Recognition of a Rhodobacterales primase-associated domain by an antibody Fv

An aspartate on a helix, ringed by side chains from an antibody loop, is the most distinctive residue of this binding site. It belongs to the target, a DNA primase/nucleoside triphosphatase C-terminal domain-containing protein from Rhodobacterales. All structures and binding changes described here come from computer prediction, not from laboratory measurement.

Target sequence: MEWQKQGLNPPKIVLDQVAAYKTSMDSVSQFVDQECEIDTDAKFGASKLYEEYRGWCQAMGNKPQSTTSFKRSLEKLPGVYQNRASSGMQWHGIRPALG

Starting Fv: VH: EVQLVQSGAEVKKPGASVKVSCKASGYSITSSPFHWVRQAPGQGLEWIGGIYITLGETKYRQKFQGRVTMTADTSTSTVYMELSSLRSEDTAVYYCARRLPPSPANAELRLTFVWGQGTLVTVSS VL: DVQVTQSPSSLSASVGDRVTITCRSSQSVRNIFGWNWLSWYLHKPGKAPQLLIYEASKRLSGVPDRFSGSGSGTDFTLTISSLQPEDFATYYCMQNFISPRTFGQGTKVEIK

Backbone model:
């Protein structure tokens, strides 16, 4: 499986982490794949992203994970992290898909 | 049933603007993004941009940046695309489209769109 | 932007012929879970585009089984196993993995 941003085969440690994430975090991984874009320049409000995930889970018939579990799952993705901005906590590297 | 009904054909002069409407029914316009796509005569389909109303997010293809504006009116369930500084190359059929809302029935249909009927915009002097 | 290139740009065929159209993207459209975000559309003048195939190989419900898709990563194929009169149209592939989504330039399938 090739990681788009790198353009090369990821290191084994990255591949092992992705496989473990996919196995243990089905609803979050599905949300990311179906409803999000991963992009190094993306920024998006943390509480807003969780609300999108929770709404998606309701529509799909899935029980949402807690905000803490959701955060931990996203932070395992390469290039996805949180920072505080004046407007509150923001995710970097991910946002809801638009294009 | 989800339906998108667009405004009628328009004839415009170079330098003018056009605003195409897309009225939605079947589910809320805030529940998934809307996209605008065009096809010029003898050309392929070209994505113009999209709007996710609830998030207040828009994204435009770079070649249209600065000339296109996408807006929505939730009270009338209508989305708009306005293209300014028209040129003859902007002659095309303009389509609105939106993804199906998420549901167990469409879990694997990420790219399934409902399309409007198209709006012919002709730019001629 | 990701370039998506179709081949051929046009072809002439008869009813009953097998038709193959290829699509190549400049970057992989396969996500980290192995899904290929590549779709095939059929488009006739005066009509909205019709989705045929999603996720490279999955046929939309109601699409005849003569339409099939294959491929992974950067290289994809749409096959029409036995062309019917209603299949004369322009076909597009589209990627929706890397923003912005982009279409191939189209393949016009004409009656011979």
């Amino acid at each position: 499986m090739e990681w788009q941003k790198q353009g090369l085969n990821p290191p084994k440690i990255v591949l092992d982490q992705v496989a473990a994430y996919k196995t243990s975090m089905d609803s979050v991984s599905q949300f990311v794949d179906q409803e999000c874009e991963i992009d190094t320049d993306a920024k998006f409000g943390a509480s807003k992203l969780y609300e999108e995930y929770r709404g998606w889970c309701q529509a799909m018939g899935n029980k949402p994970q807690s905000t803490t579990s959701f955060k931990r799952s996203l932070e395992k993705l390469p290039g996805v992290y949180q920072n505080r901005a004046s407007s509150g906590m923001q995710w970097h590297g991910i946002r809801p898909a638009l294009g | 049933e989800v339906q998108l009904v667009q405004s009628g054909a328009e004839v415009k002069k170079p330098g003018a603007s056009v605003k195409v409407s897309c009225k939605a029914s079947g589910y809320s316009i805030t529940s998934s993004p809307f996209h605008w796509v065009r096809q010029a005569p003898g050309q392929g389909l070209e994505w113009i941009g999209g709007i996710y109303i609830t998030l207040g997010e828009t994204k435009y293809r770079q070649k249209f940046q600065g000339r296109v504006t996408m807006t929505a009116d939730t009270s009338t369930s209508t989305v708009y695309m306005e293209l300014s500084s028209l040129r003859s190359e902007d002659t095309a059929v303009y389509y609105c489209a939106r993804r199906l809302p998420p549901s167990p029935a469409n879990a694997e249909l990420r790219l399934t769109f409902v399309w409007g009927q198209g709006t012919l915009v002709t730019v001629s002097s | 932007d990701v370039q998506v290139t179709q081949s051929p740009s046009s072809l002439s065929a008869s009813v009953g012929d097998r038709v193959t159209i290829t699509c190549r993207s400049s970057q992989s459209v396969r996500n980290i879970f192995g899904w290929n975000w590549l779709s095939w559309y059929l488009h006739k003048p005066g009509k909205a585009p019709q989705l045929l195939i999603y996720e490279a190989s999955k046929r939309l419900s109601g699409v005849p089984d003569r339409f099939s898709g294959s491929g992974s990563g950067t290289d994809f194929t749409l096959t029409i196993s036995s062309l019917q009169p209603e299949d004369f149209a322009t076909y597009y592939c589209m990627q929706n993995f890397i923003s912005p989504r982009t279409f191939g330039q189209g393949t016009k399938v004409e009656i011979k």

Binder residues are marked HC (heavy chain) or LC (light chain), and numbering is sequential along each chain. In the starting model, LC N31, F33, W35 and W37 of CDR-L1 gather around target D33. CDR-H3 reaches target Q34 and E35 and a nonpolar helical patch formed by target W56, A59 and M60. CDR-H2 meets target F44 and E52, and both chains contact the target's tail, which ends in L98 and G99. Each mutant is built on the running best, initially the starting Fv, and compared with it.

1. Per the model, binding moves downward after LC R101H. The arginine, in CDR-L3, lies against target G99 and hydrogen-bonds to its backbone. Histidine is shorter and mostly uncharged, but the mutant cannot be placed reliably on the target, so the cause of the loss remains open.

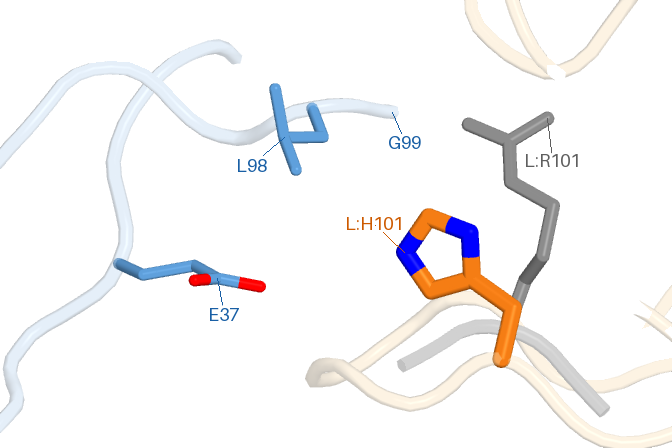
LC R101H near target E37, L98 and G99, with the old side chain gray, the new one orange and target residues blue. In every panel, a dashed line is a polar contact in that particular model; the text goes by what most predictions agree on, which may be fewer bonds.

2. Modeling suggests that, upon LC N31K, the binder roughly retains its affinity. The CDR-L1 asparagine hydrogen-bonds to target D33. In a shifted pose, lysine rests against that aspartate and bonds to the backbone of target D33 and C36. One hydrogen-bond donor appears to stand in for another, and the mutation is not kept.

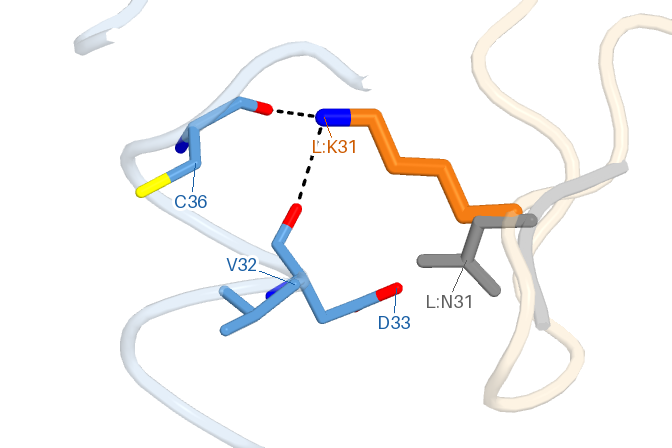
LC N31K with target V32, D33 and C36, the old binder superposed on the new pose.

3. LC W35R is predicted to enhance affinity greatly. The CDR-L1 tryptophan only presses against target D33, whereas arginine keeps that contact and adds a salt bridge. The pose shifts, bringing LC F33 to target V32, LC I98 to target D39 and the LC S99 backbone to target E37, while HC P102 leaves target A59. Charge complementarity with the aspartate is the likely source of the gain. This mutant becomes the running best.

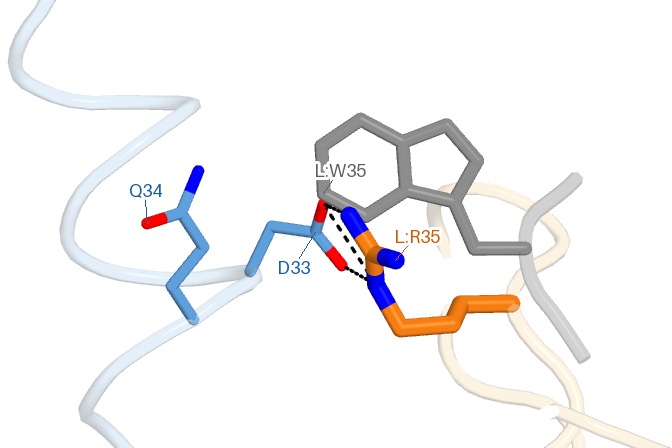
LC W35R with target D33 and Q34.

4. After LC R35Y, modelled binding falls below that of the running best. Tyrosine settles against target M25, giving up the salt bridge to target D33. CDR-L3 also loses contacts with target E37 and D39, and new salt bridges from CDR-H2 do not make up the difference. With both tryptophan and tyrosine ranking below arginine, the position seems to favor positive charge over aromatic surface. LC R35 stays.

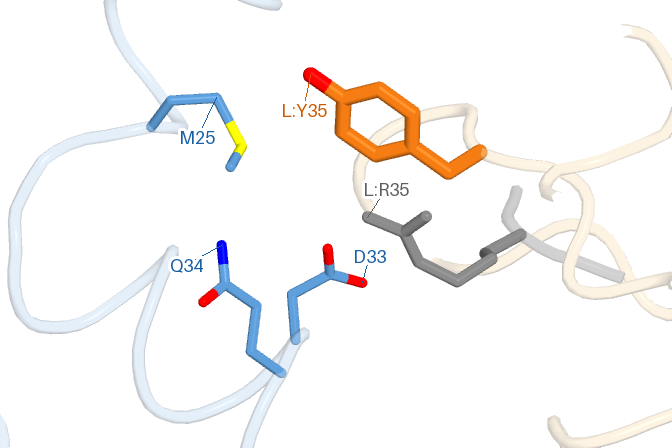
LC R35Y with target M25, D33 and Q34.

5. Upon LC N96Y, the binder is expected to keep about the same affinity. The CDR-L3 asparagine only grazes target G99, and tyrosine finds no lasting partner. LC I32 also slips away from target L77. There is apparently little at stake in this exchange, which is not carried forward.

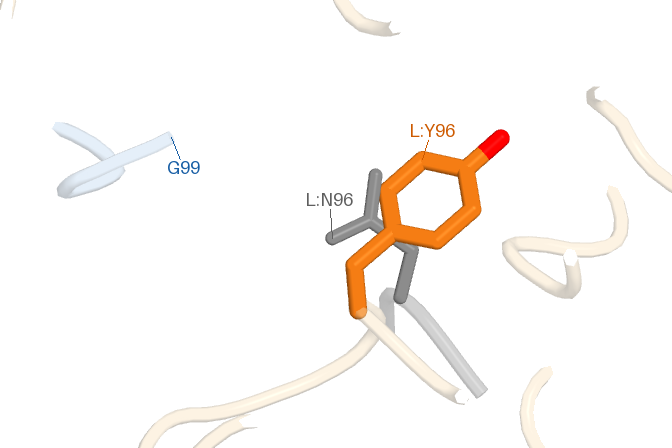
LC N96Y with target G99.

6. HC S103Y is predicted to reduce affinity sharply. The serine sits between the CDR-H3 prolines HC P102 and P104, just brushing target A59 and M60. The mutant yields no trustworthy bound structure. A large ring may not fit so close to the helix, or may distort the loop, but neither explanation can be checked against contacts.

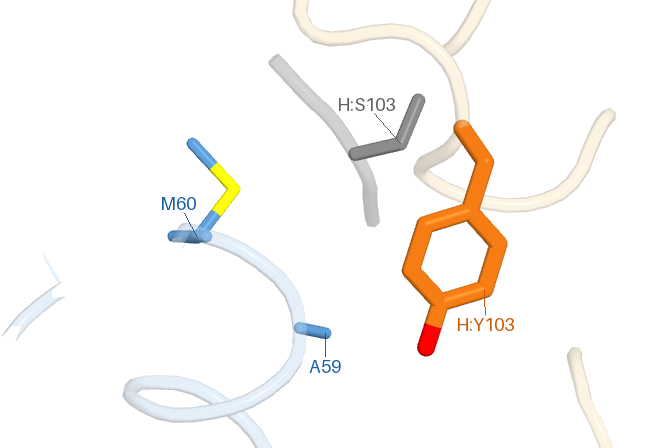
HC S103Y with target A59 and M60, the mutant superposed on the earlier pose.

7. Per the model, binding after HC Y52W moves neither up nor down. The CDR-H2 tyrosine hydrogen-bonds to target E52 and leans on target L98, while tryptophan keeps only the leucine contact. Aromatic packing may therefore matter more here than the hydroxyl group. Tyrosine is retained.

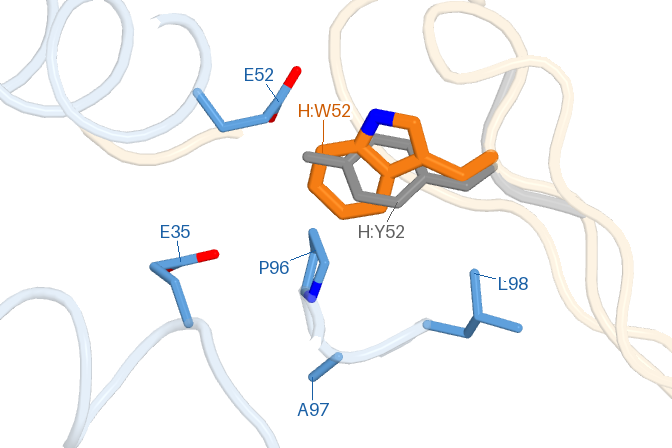
HC Y52W with target E35, E52, P96, A97 and L98.

8. Modeling suggests that the binder holds its affinity upon LC R101T. In the running best, the arginine forms a salt bridge with target E37 as well as engaging target G99. Threonine makes no persistent contact, but HC R99 and LC N96 take up target G99, and HC E57 pairs with target R95. These adjustments may compensate, so losing the arginine's contacts cannot alone account for the histidine result, obtained on a different background. The mutation is not adopted.

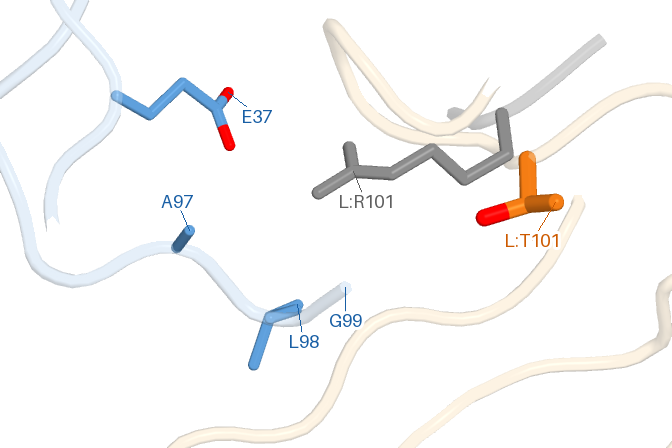
LC R101T with target E37, A97, L98 and G99.

9. LC I32R is predicted to reduce affinity. The CDR-L1 isoleucine nestles against target I38, L77 and P78, a nonpolar cluster. Arginine only skims target S29, D33 and L77, and the pose shifts, separating LC F33 from target V32 and HC P33 from target L98. Although the aspartate is close by, this position seems better served by a hydrophobic side chain than by another positive charge.

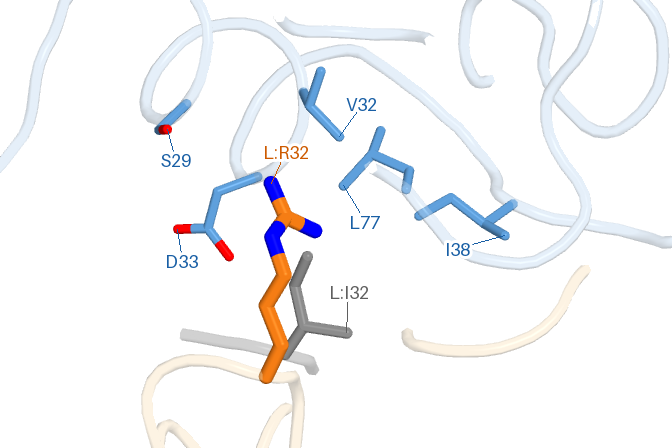
LC I32R with target S29, V32, D33, I38 and L77, the old binder superposed on the new pose.

10. After LC N31D, computed binding drops steeply. The amide that hydrogen-bonds to target D33 becomes a carboxylate of nearly the same shape, and no dependable pose emerges. Repulsion between the acids, together with the loss of a donor, is a plausible cause. It also fits the tolerance for lysine at this position.

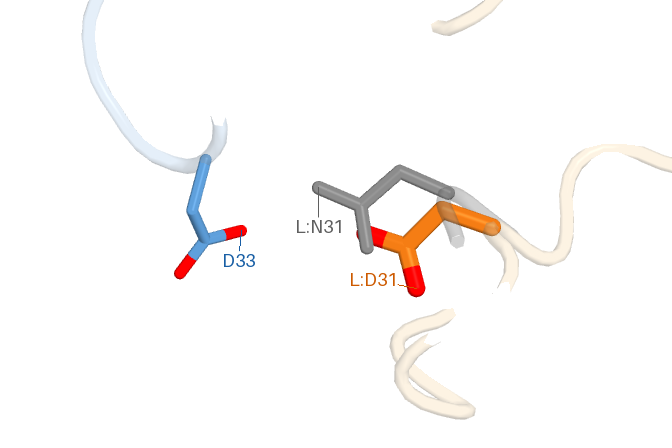
LC N31D with target D33, the mutant superposed on the earlier pose.

11. Upon HC L111R, the binder gains affinity in the model. The CDR-H3 leucine has no stable contact with the target, whereas arginine hydrogen-bonds to the backbone of target Q34 and C36. Here a helix gives way to a strand, probably leaving carbonyl groups open to a long, positively charged donor. HC R99 and LC N31 gain bonds to the target backbone too, though some packing is lost elsewhere. The mutation joins LC W35R in the running best.

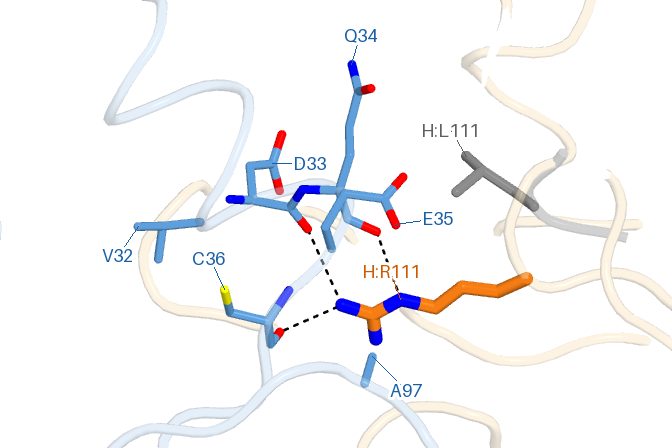
HC L111R with target V32, D33, Q34, E35, C36 and A97.

12. LC F97Y is predicted to preserve affinity. The CDR-L3 phenylalanine makes only glancing contact with target E37, and tyrosine is similarly marginal beside target E37 and I38. The added hydroxyl appears to find nothing useful to do, and the running best is unchanged.

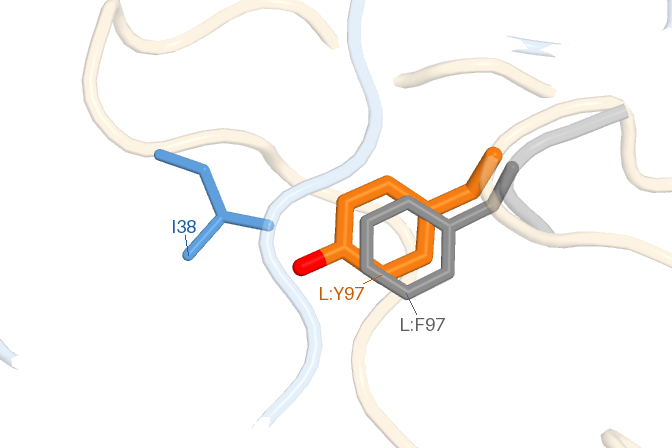
LC F97Y with target I38, the old binder superposed on the new pose.

13. Per the model, binding moves far downward after HC P104H. The proline sits against target M60, while histidine scarcely reaches target A59. The pose shifts, and although CDR-H3 picks up other contacts, CDR-H2 loses interactions with target F44, E52 and P96. Proline probably supplies both a compact nonpolar surface and a loop shape that helps seat the heavy chain.

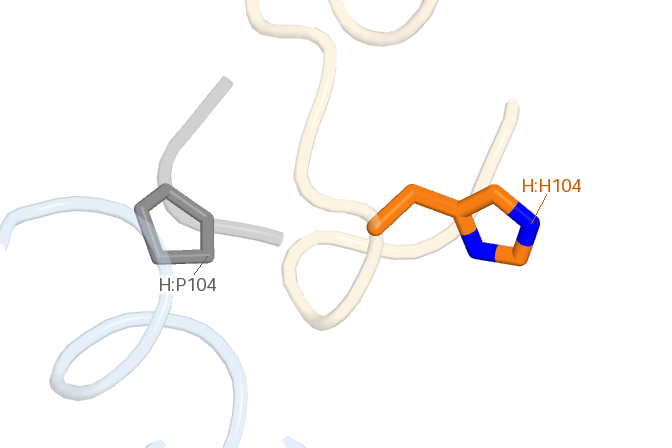
HC P104H, the old binder superposed on the new pose, with no target residue near enough to draw.

14. Modeling suggests a large loss of affinity upon LC I98Y. The CDR-L3 isoleucine rests against target D39, but tyrosine only brushes target E37 and D39. Elsewhere, HC L55 leaves target P96 and HC K59 meets target L98. A branched aliphatic group may fit this surface better than a long ring, although such modest contact changes do not fully explain the size of the effect.

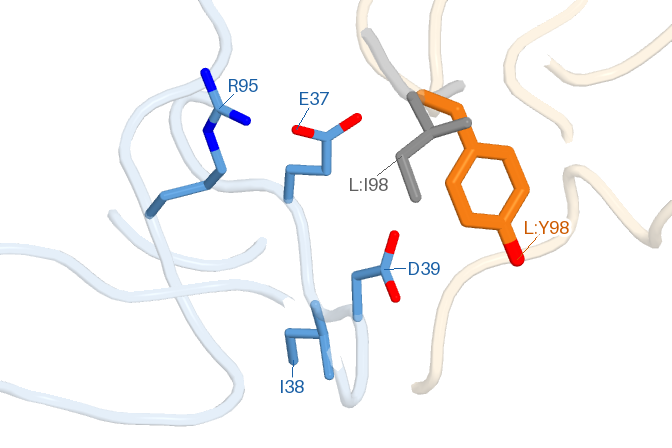
LC I98Y with target E37, I38, D39 and R95.

15. HC F113Y is predicted to enhance affinity. The CDR-H3 phenylalanine makes no sustained contact, whereas tyrosine touches target G99 and hydrogen-bonds to its backbone. Other CDR-H3 contacts rearrange, with HC R110 trading a salt bridge to target E35 for packing against target Q34. Unlike the hydroxyl added by LC F97Y, this one has a partner within reach, which likely explains the gain. The mutation is carried forward with LC W35R and HC L111R.

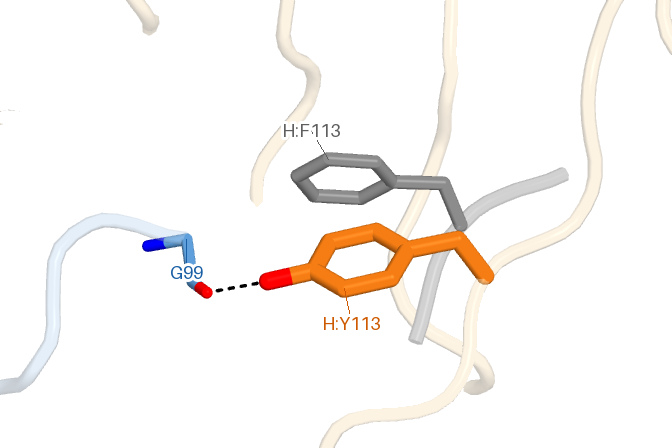
HC F113Y with target G99.

16. After LC W37I, modelled binding falls far below that of the running best. The CDR-L1 tryptophan now lies against target Q34, and the smaller isoleucine makes no lasting contact. The effect spreads to CDR-H3, where HC R110 and R111 lose their contacts with target Q34 and HC R99 loses its salt bridge to target E35. The indole may thus brace the region where both chains meet the helix.

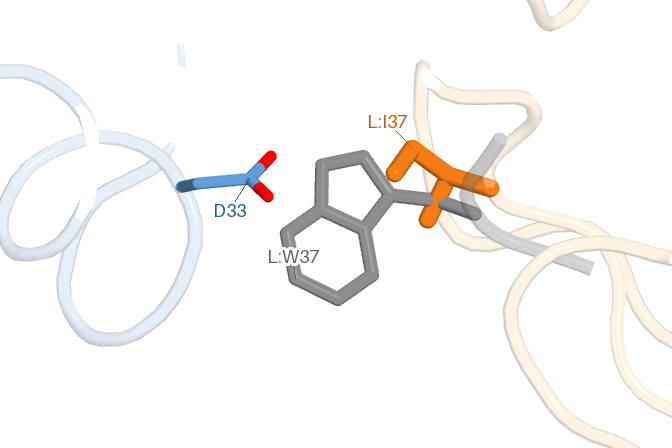
LC W37I with target D33, the old binder superposed on the new pose.

17. Upon HC T54R, the binder is expected to retain its affinity. The CDR-H2 threonine hardly meets target E52, while arginine forms a salt bridge with it. At the same time HC E57 parts from target F44. That loss, or the cost of desolvating the charges, may cancel the benefit, and the mutation is set aside.

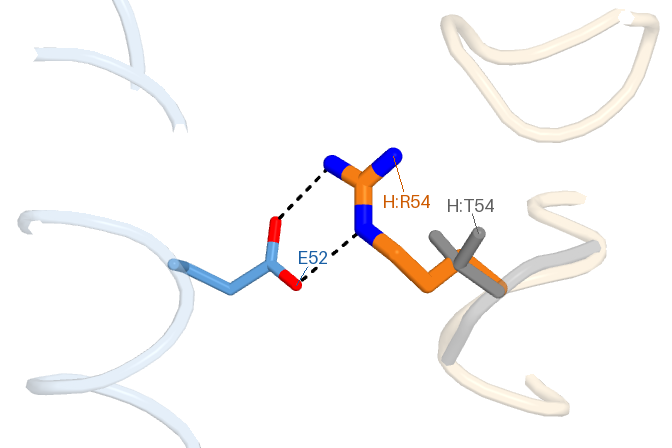
HC T54R with target E52, the old binder superposed on the new pose.

18. HC G50W is predicted to leave affinity about where it is. The CDR-H2 glycine is only just in reach of target L98, whereas tryptophan covers target L98 and G99. New hydrogen bonds form to the tail's backbone, but HC L55 and E57 lose their packing with target P96 and F44, respectively. The added bulk seems to redistribute contacts without net benefit, so glycine stays.

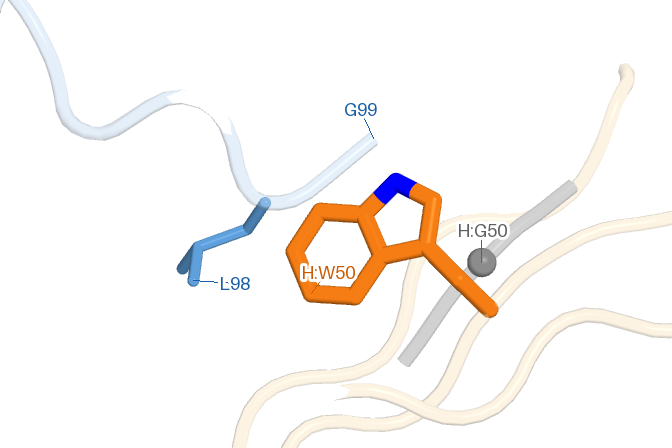
HC G50W with target L98 and G99.

The best design overall combines LC W35R with HC L111R/F113Y. Its predicted binding ranks far above that of the starting Fv, and its interface is modelled with confidence.

Final Fv: VH: EVQLVQSGAEVKKPGASVKVSCKASGYSITSSPFHWVRQAPGQGLEWIGGIYITLGETKYRQKFQGRVTMTADTSTSTVYMELSSLRSEDTAVYYCARRLPPSPANAELRRTYVWGQGTLVTVSS VL: DVQVTQSPSSLSASVGDRVTITCRSSQSVRNIFGRNWLSWYLHKPGKAPQLLIYEASKRLSGVPDRFSGSGSGTDFTLTISSLQPEDFATYYCMQNFISPRTFGQGTKVEIK

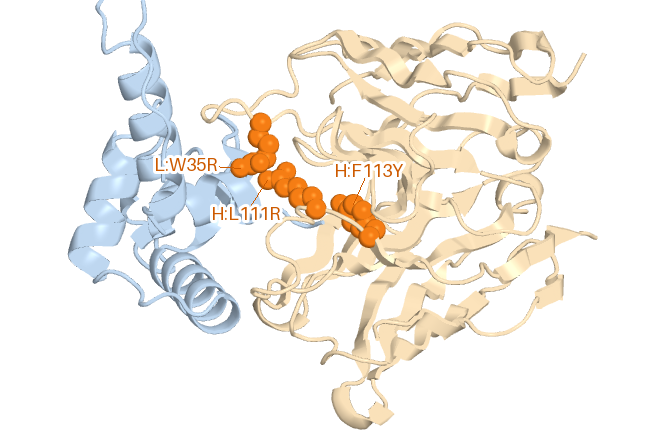
The whole final complex, with the target pale blue, the binder pale orange and side chains that differ from the start as orange spheres.

The predictions favor a binder that offers positive charge and hydrogen-bond donors to the acidic stretch from target D33 to E37. Target D33 is best served by arginine at LC 35 and a donor, asparagine or lysine, at LC 31. Arginine at HC 111 reaches the backbone of target Q34 and C36, and tyrosine at HC 113 reaches that of target G99. Around these polar contacts, the models prefer well-fitted packing groups: tryptophan at LC 37 against target Q34, isoleucines at LC 32 and LC 98 against target I38 and D39, and proline at HC 104 against target M60, with a small serine beside it at HC 103. Either tyrosine or tryptophan at HC 52 can cover target L98.

The predictions disfavor an acid at LC 31, an aromatic ring at LC 35, arginine at LC 32, a smaller aliphatic group at LC 37, histidine at LC 101, and bulky aromatic replacements at HC 103, HC 104 or LC 98. An extra salt bridge or more packing from CDR-H2 brings no predicted advantage in the mutants tried, where each new contact comes at the expense of an existing one.